Binder replacements at a strand edge of PreQ(1) synthase

This site on PreQ(1) synthase from Chloroflexota poses a mixed chemical problem. A binder has to satisfy the backbone hydrogen bonds of an exposed strand while accommodating both nonpolar side chains and positively charged ones nearby. All structures and binding effects described here are computed, not measured.

Target sequence, possibly a single domain: MLRCYDPSALSRCDAMIQADIKTIPNAKSLRTYTVTLTYPAFRCRYEMEPEKTNFAVMTITYAPNEVIFDFPSFMAYLRSFEDTPISLESAANRVLDDMFERLRPIWARVHVRTEREHGVVIEIAAEHGQPVR

Starting minibinder, 63 residues: QREPTAEDLEFFKDIFRAHFGDDFPENFPNFDPDFYVTFELYGDDDDDVILELYPPYFEEYFQ

Computed backbone of the complex, before any changes:
């Protein structure tokens, strides 16, 4: 297993998240709408214990501007996190940042929910742009 | 929130096909069936239309 404390290995670990998100022109750009994806099987690795998988429900909403994403490439991008040591907070912010870099949406939100021991629920939300409502 | 018209359903069908492709699911060997999709079309004064769908059954939503 590749360990990410090696400087050269850390560069390769970051590259695994850099999956190319393909874009398509938004043919409906004159209408205001949002698209929400609910992915109940989001996975990444614990930073301090990268052999362990961290599971969460990730819900992504965006209001398209000039372009929309190609869903097959976006799903591949989300699945690329499964071998990446990263906190859920950082994963949510990374997805939001990558969406803004590639899509330039009017607005987007990434929500992550995970249940821990004894029924404790942890929720994280990252959001940017001008909300459509 | 209002009920979708035929025009609204055609709009949702168009944005679904734009995101997933015309050959869905055959063009999508990595498809994760756990994804759910919600489209929300915004209008004036609570004239919003919402469609939530499970992509493998998308045809049934537009019949």
């Amino acid at each position: 297993m590749l360990r990410c404390y090696d400087p050269s290995a850390l560069s390769r670990c970051d590259a695994m998240i850099q999956a190319d998100i393909k874009t398509i022109p938004n043919a409906k750009s004159l209408r205001t709408y949002t698209v929400t994806l609910t992915y109940p099987a989001f996975r990444c690795r614990y930073e301090m214990e990268p052999e362990k998988t961290n599971f969460a429900v990730m819900t992504i909403t965006y209001a398209p501007n000039e372009v929309i994403f190609d869903f097959p490439s976006f799903m591949a991008y989300l699945r690329s996190f499964e071998d990446t040591p990263i906190s859920l907070e950082s994963a949510a912010n990374r997805v939001l940042d990558d969406m803004f870099e590639r899509l330039r949406p009017i607005w987007a939100r990434v929500h992550v929910r995970t249940e821990r021991e004894h029924g404790v629920v942890i929720e994280i939300a990252a959001e940017h742009g001008q909300p459509v409502r | 929130q209002r009920e979708p018209t035929a025009e609204d359903l055609e709009f949702f069908k168009d944005i679904f096909r734009a995101h997933f492709g015309d050959d869905f699911p055959e063009n999508f060997p990595n498809f994760d069936p756990d994804f759910y999709v919600t489209f929300e079309l915004y209008g004036d004064d609570d004239d919003d239309v919402i469609l939530e769908l499970y992509p493998p059954y998308f045809e049934e939503y537009f019949q």

The binder's strand pairs with the target backbone at T34, T36 and T38, while its first helix and the following loop cover the adjacent surface. Each candidate is made from and compared with the reference, meaning the best design so far.

Bottom line on F11E: much poorer predicted binding. In the binder's helix, F11 lies against target K28, R31 and Y33. Glutamate forms a salt bridge with R31 but leaves K28 and Y33, and binder H19 loses its hydrogen bonds to the target. The charge pair seems a poor substitute for the ring's broad surface.

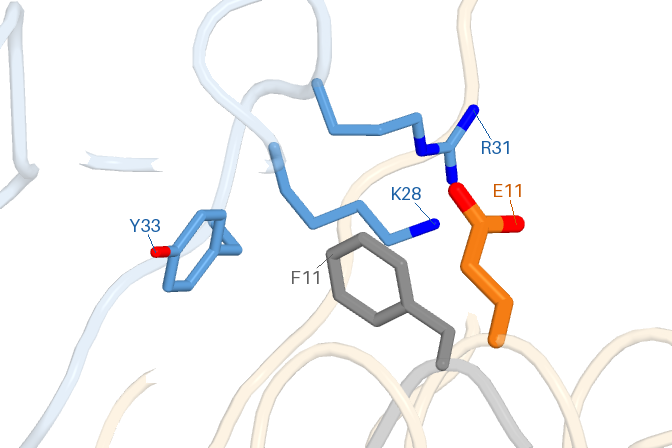
F11E beside target K28, R31 and Y33, with the old side chain gray, the new one orange and target residues blue. Only one of the repeated predictions is pictured each time, with dashes for its possible hydrogen bonds; the text counts only contacts that most of the models share.

Predicted binding of the target after I15L deteriorates. Leucine touches target K28 and Y33 from the helix, as isoleucine does, but binder F28 and F31 lose contact with target F71. Moving the side-chain branch may subtly change how the binder sits.

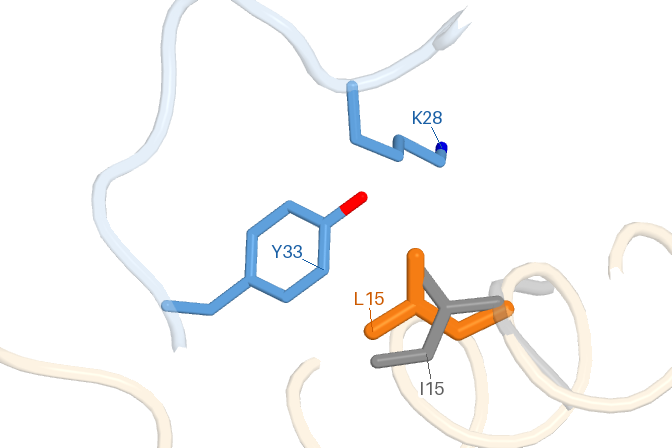
I15L beside target K28 and Y33.

Y42F is expected to render the binder less sticky toward the target. Just past the binder's strand, either ring rests on target T32, Y33, T34, V132 and R133, and the backbone hydrogen bond to T32 persists. These unchanged contacts do not explain the preference for the hydroxyl.

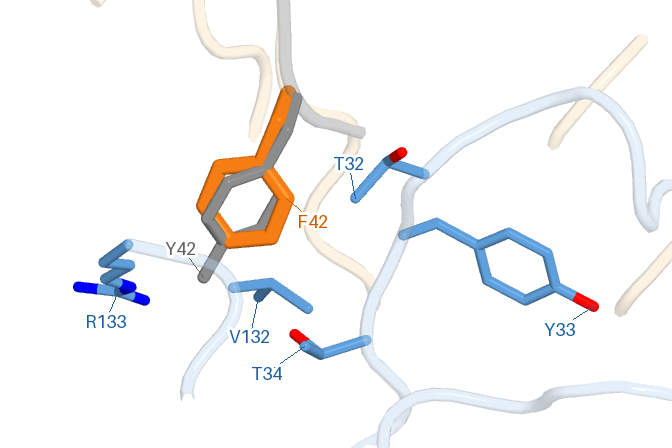
Y42F with target T32, Y33, T34, V132 and R133.

The bottom line on E40R is improved predicted binding, and this candidate becomes the reference. The strand residue keeps its backbone hydrogen bond to target T34, but now places a positive charge near target R133, which would ordinarily be unfavorable. Some loop contacts also disappear, so the contacts leave the gain unexplained.

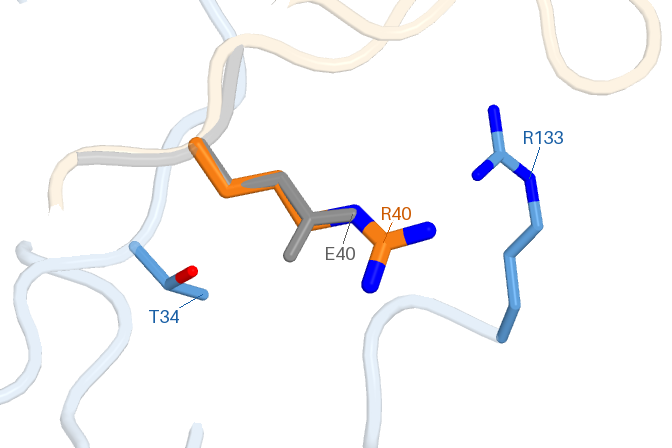
E40R with target T34 and R133.

Modelled binding after F35Y deteriorates. In the loop before the binder's strand, phenylalanine meets target L37, Y39 and F71. Tyrosine keeps these and adds target M75, but its hydroxyl may be costly to bury in such nonpolar surroundings.

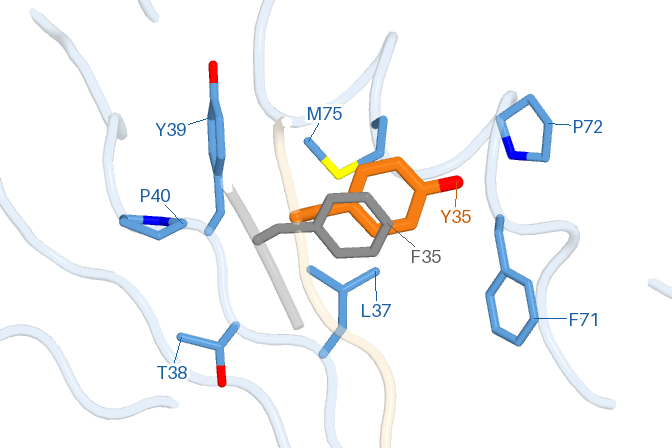
F35Y among target L37, Y39, F71 and M75.

As modelled, A18N leaves the binder about as sticky as before, and it is not retained. The helix alanine only grazes target I24 and I68, whereas asparagine hydrogen-bonds to the backbone of target P25 and A27 and leans on A27 and I68. Binder F28 meanwhile loses target F71, P72 and M75, so gains and losses may cancel.

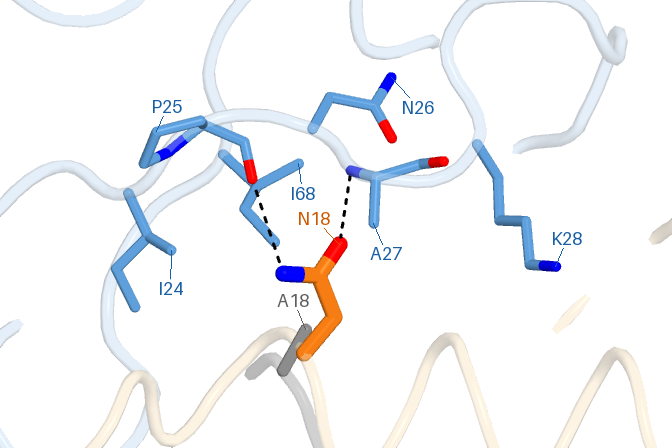
A18N near target I24, P25, A27 and I68.

Bottom line on D32N: predicted binding essentially unaffected, and the reference stands. This loop aspartate only skirts target Y39, A41 and R79 in the reference, and asparagine finds no lasting partner. The charge appears to contribute little.

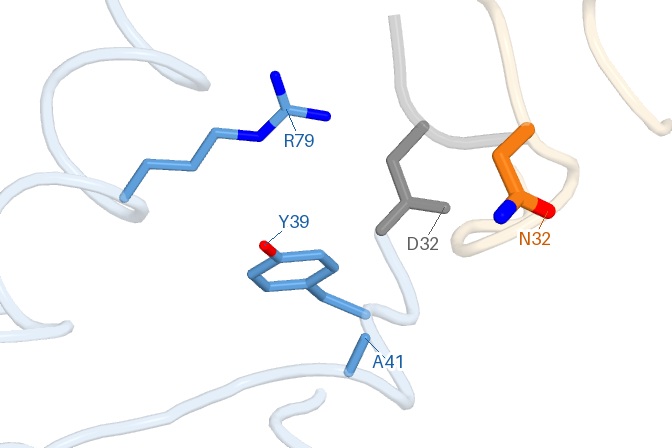
D32N near target Y39, A41 and R79.

Computed binding after F35I improves, and the replacement joins E40R in the reference. Isoleucine keeps target L37 and Y39 and trades F71 for M75. Since tyrosine also reaches M75, that contact alone is an unlikely explanation. The branched aliphatic shape may simply fit this nonpolar patch better than a ring.

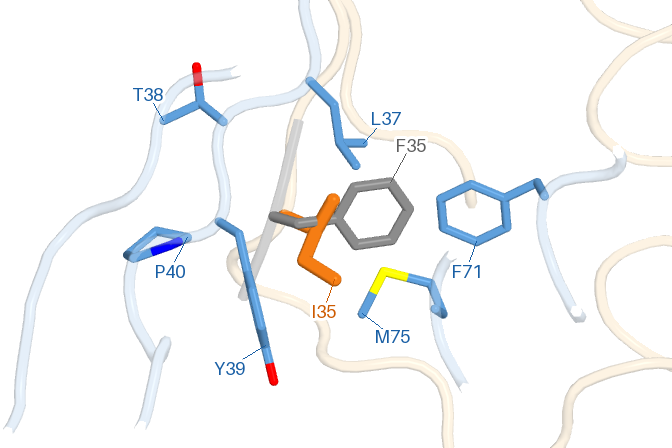
F35I among target L37, Y39, F71 and M75.

In the prediction, F31M renders the binder far less sticky. Methionine still touches target F71 from the loop, but nearby binder F28 loses target P72 and M75. A rigid aromatic ring may brace this loop in a way that a flexible chain cannot.

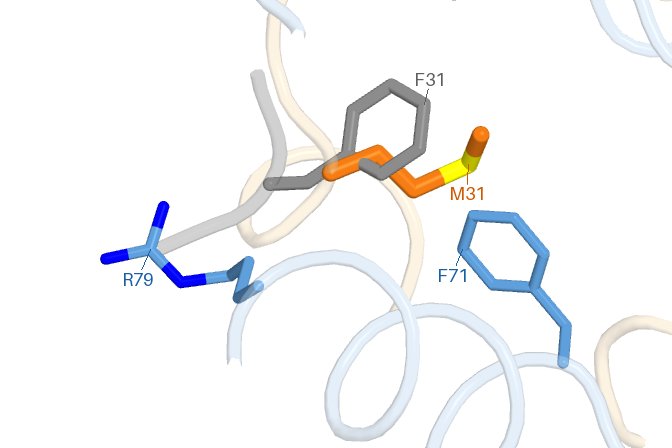
F31M with target F71 and R79.

For F11L, the bottom line is poorer predicted binding. Leucine retains target K28 and R31 but misses Y33, and binder I15 slips off K28. Nonpolar character alone seems insufficient without the reach and flat face of phenylalanine.

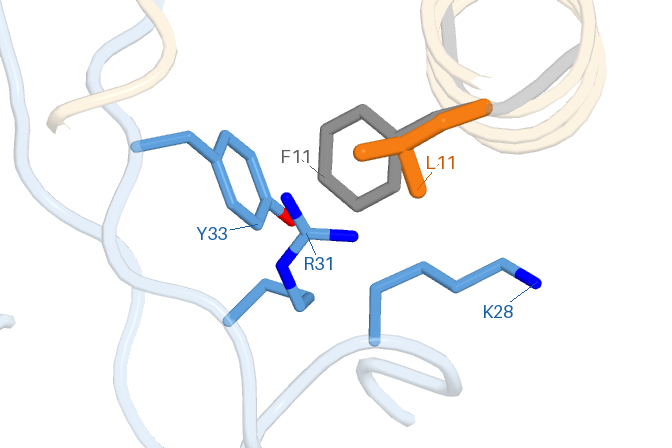
F11L beside target K28, R31 and Y33.

Binding of the target after D32L is predicted to deteriorate. Where aspartate hardly reaches target Y39 and A41, leucine settles against target M75, while binder F28 loses target F71, P72 and M75. The added nonpolar group may compete with F28 for the same surface.

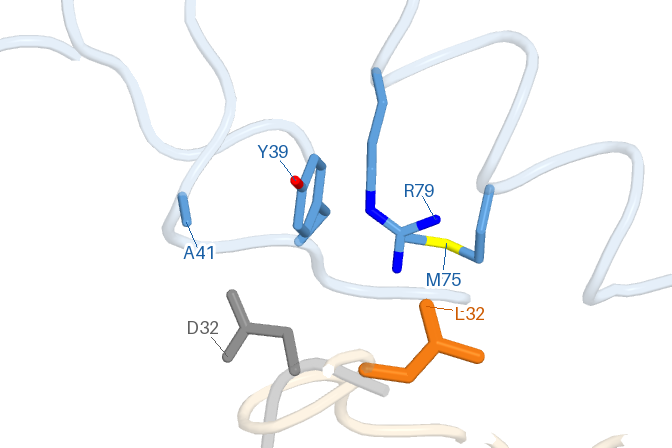
D32L near target Y39, A41, M75 and R79.

F11H makes the modelled binder far less sticky. Histidine hydrogen-bonds to target K28 and R31 but gives up phenylalanine's close packing with R31 and Y33, and binder I15 and L41 lose target K28 and R31, respectively. Together with glutamate and leucine, this suggests that the site rewards covering Y33 and the hydrocarbon stems of the basic residues more than polar pairing.

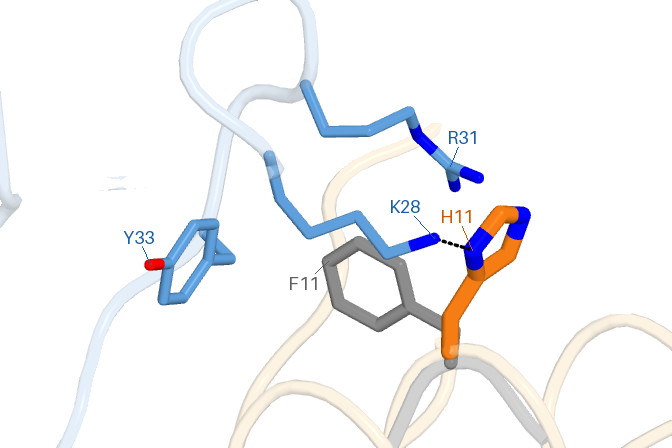
F11H beside target K28, R31 and Y33.

Bottom line on I15E: poorer computed binding. Glutamate preserves the contacts with target K28 and Y33 and adds a hydrogen bond to Y33. The cost of partly stripping water from a carboxylate probably exceeds what that bond returns.

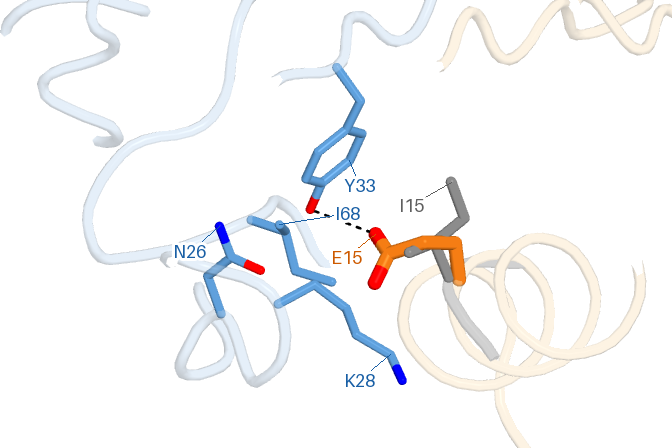
I15E with target N26, K28, Y33 and I68.

Predicted binding after I35V deteriorates. Valine keeps target L37 and Y39 but touches F71 in place of M75, and binder F28 also loses M75. Being a carbon shorter, it may underfill the space that isoleucine occupies.

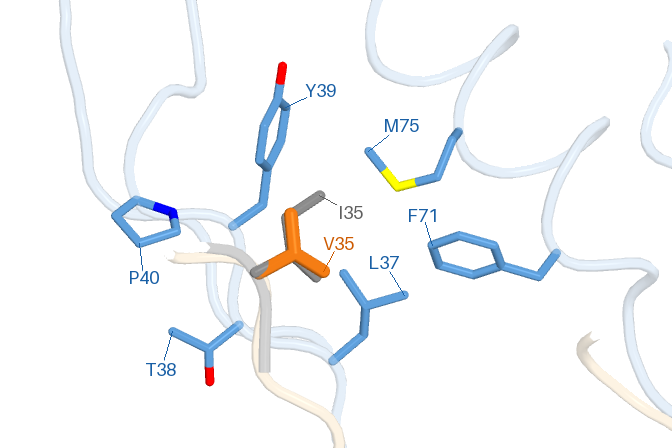
I35V among target L37, Y39, F71 and M75.

H19Y is expected to render the binder much less sticky. From the helix, histidine hydrogen-bonds to target Y62, nestles against I68 and F69, and makes a backbone hydrogen bond with F71. Tyrosine keeps all but the backbone bond, while binder F28 loses target F71, P72 and M75. The longer side chain may push this region out of position.

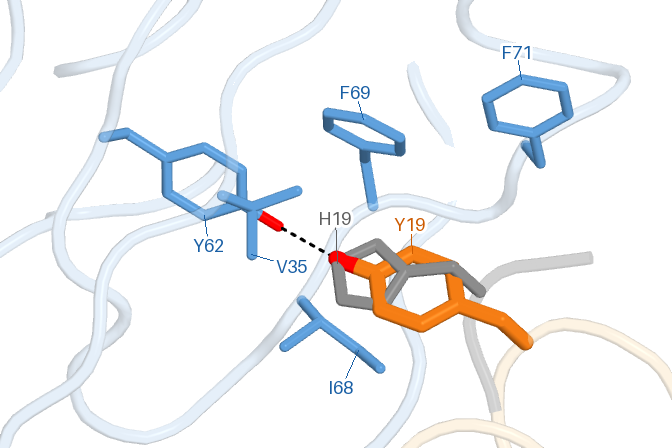
H19Y with target V35, Y62, I68, F69 and F71.

The bottom line on F39E is much poorer predicted binding. Phenylalanine on the binder's strand covers target V35, whereas glutamate merely brushes T34 and V35. Binder F28 also loses target P72 and M75. The likely cost is exchanging nonpolar cover beside the paired strands for an unpartnered charge.

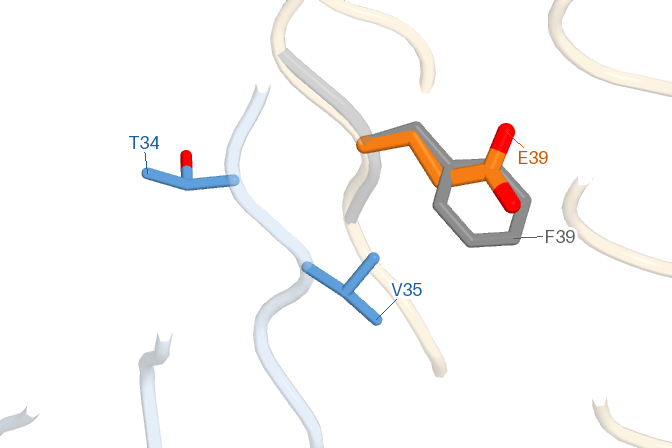
F39E beside target T34 and V35.

Modelled binding after H19N deteriorates sharply. Asparagine loses the hydrogen bonds to target Y62 and F71 and only skims I68 and F69. With tyrosine apparently too long and asparagine too short, histidine seems to offer a closely matched size and bonding geometry.

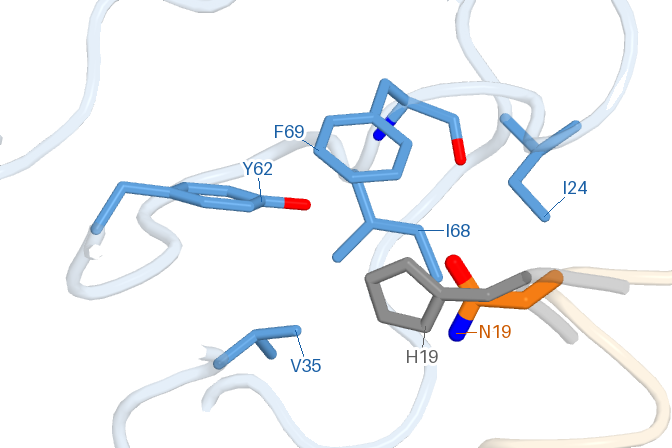
H19N with target I24, V35, Y62, I68 and F69.

The best design overall is E40R/F35I, which has a confidently modelled interface and is predicted to bind better than the start.

Final sequence: QREPTAEDLEFFKDIFRAHFGDDFPENFPNFDPDIYVTFRLYGDDDDDVILELYPPYFEEYFQ

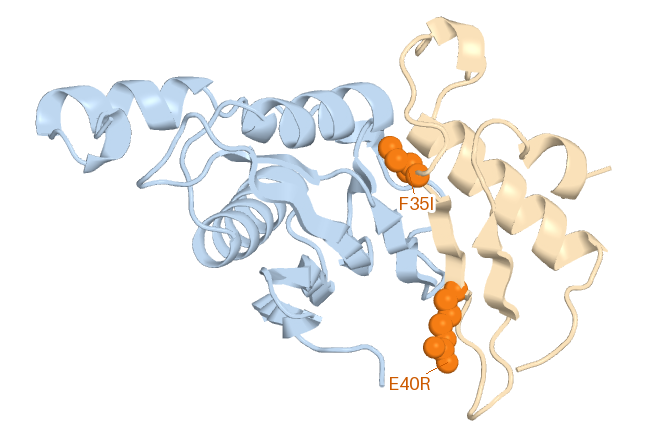
The whole final complex, with the target pale blue, the binder pale orange and the E40R/F35I side chains as orange spheres.

The predictions favor a binder that pairs its backbone with the target from T32 to T38 and flanks that pairing with closely fitted side chains. In the binder's helix, they favor phenylalanine at 11 against target K28, R31 and Y33, isoleucine at 15 beside it, and histidine at 19 bonding to target Y62 and the F71 backbone. In the binder's loop, they favor phenylalanine at 31, which joins binder F20 and F28 around target F71, and isoleucine at 35 against target L37, Y39 and M75. Along and just beyond the binder's strand, they favor F39 over target V35, along with R40 and Y42 for reasons the contacts do not reveal. Binder positions 18 and 32 accept asparagine without benefit.

The largest predicted penalties come from polar replacements at binder positions 11 and 39, a longer or shorter side chain at 19, and methionine at 31. Leucine at 32 and tyrosine or valine at 35 are also disfavored. In these models, a new salt bridge or hydrogen bond does not make up for lost nonpolar fit.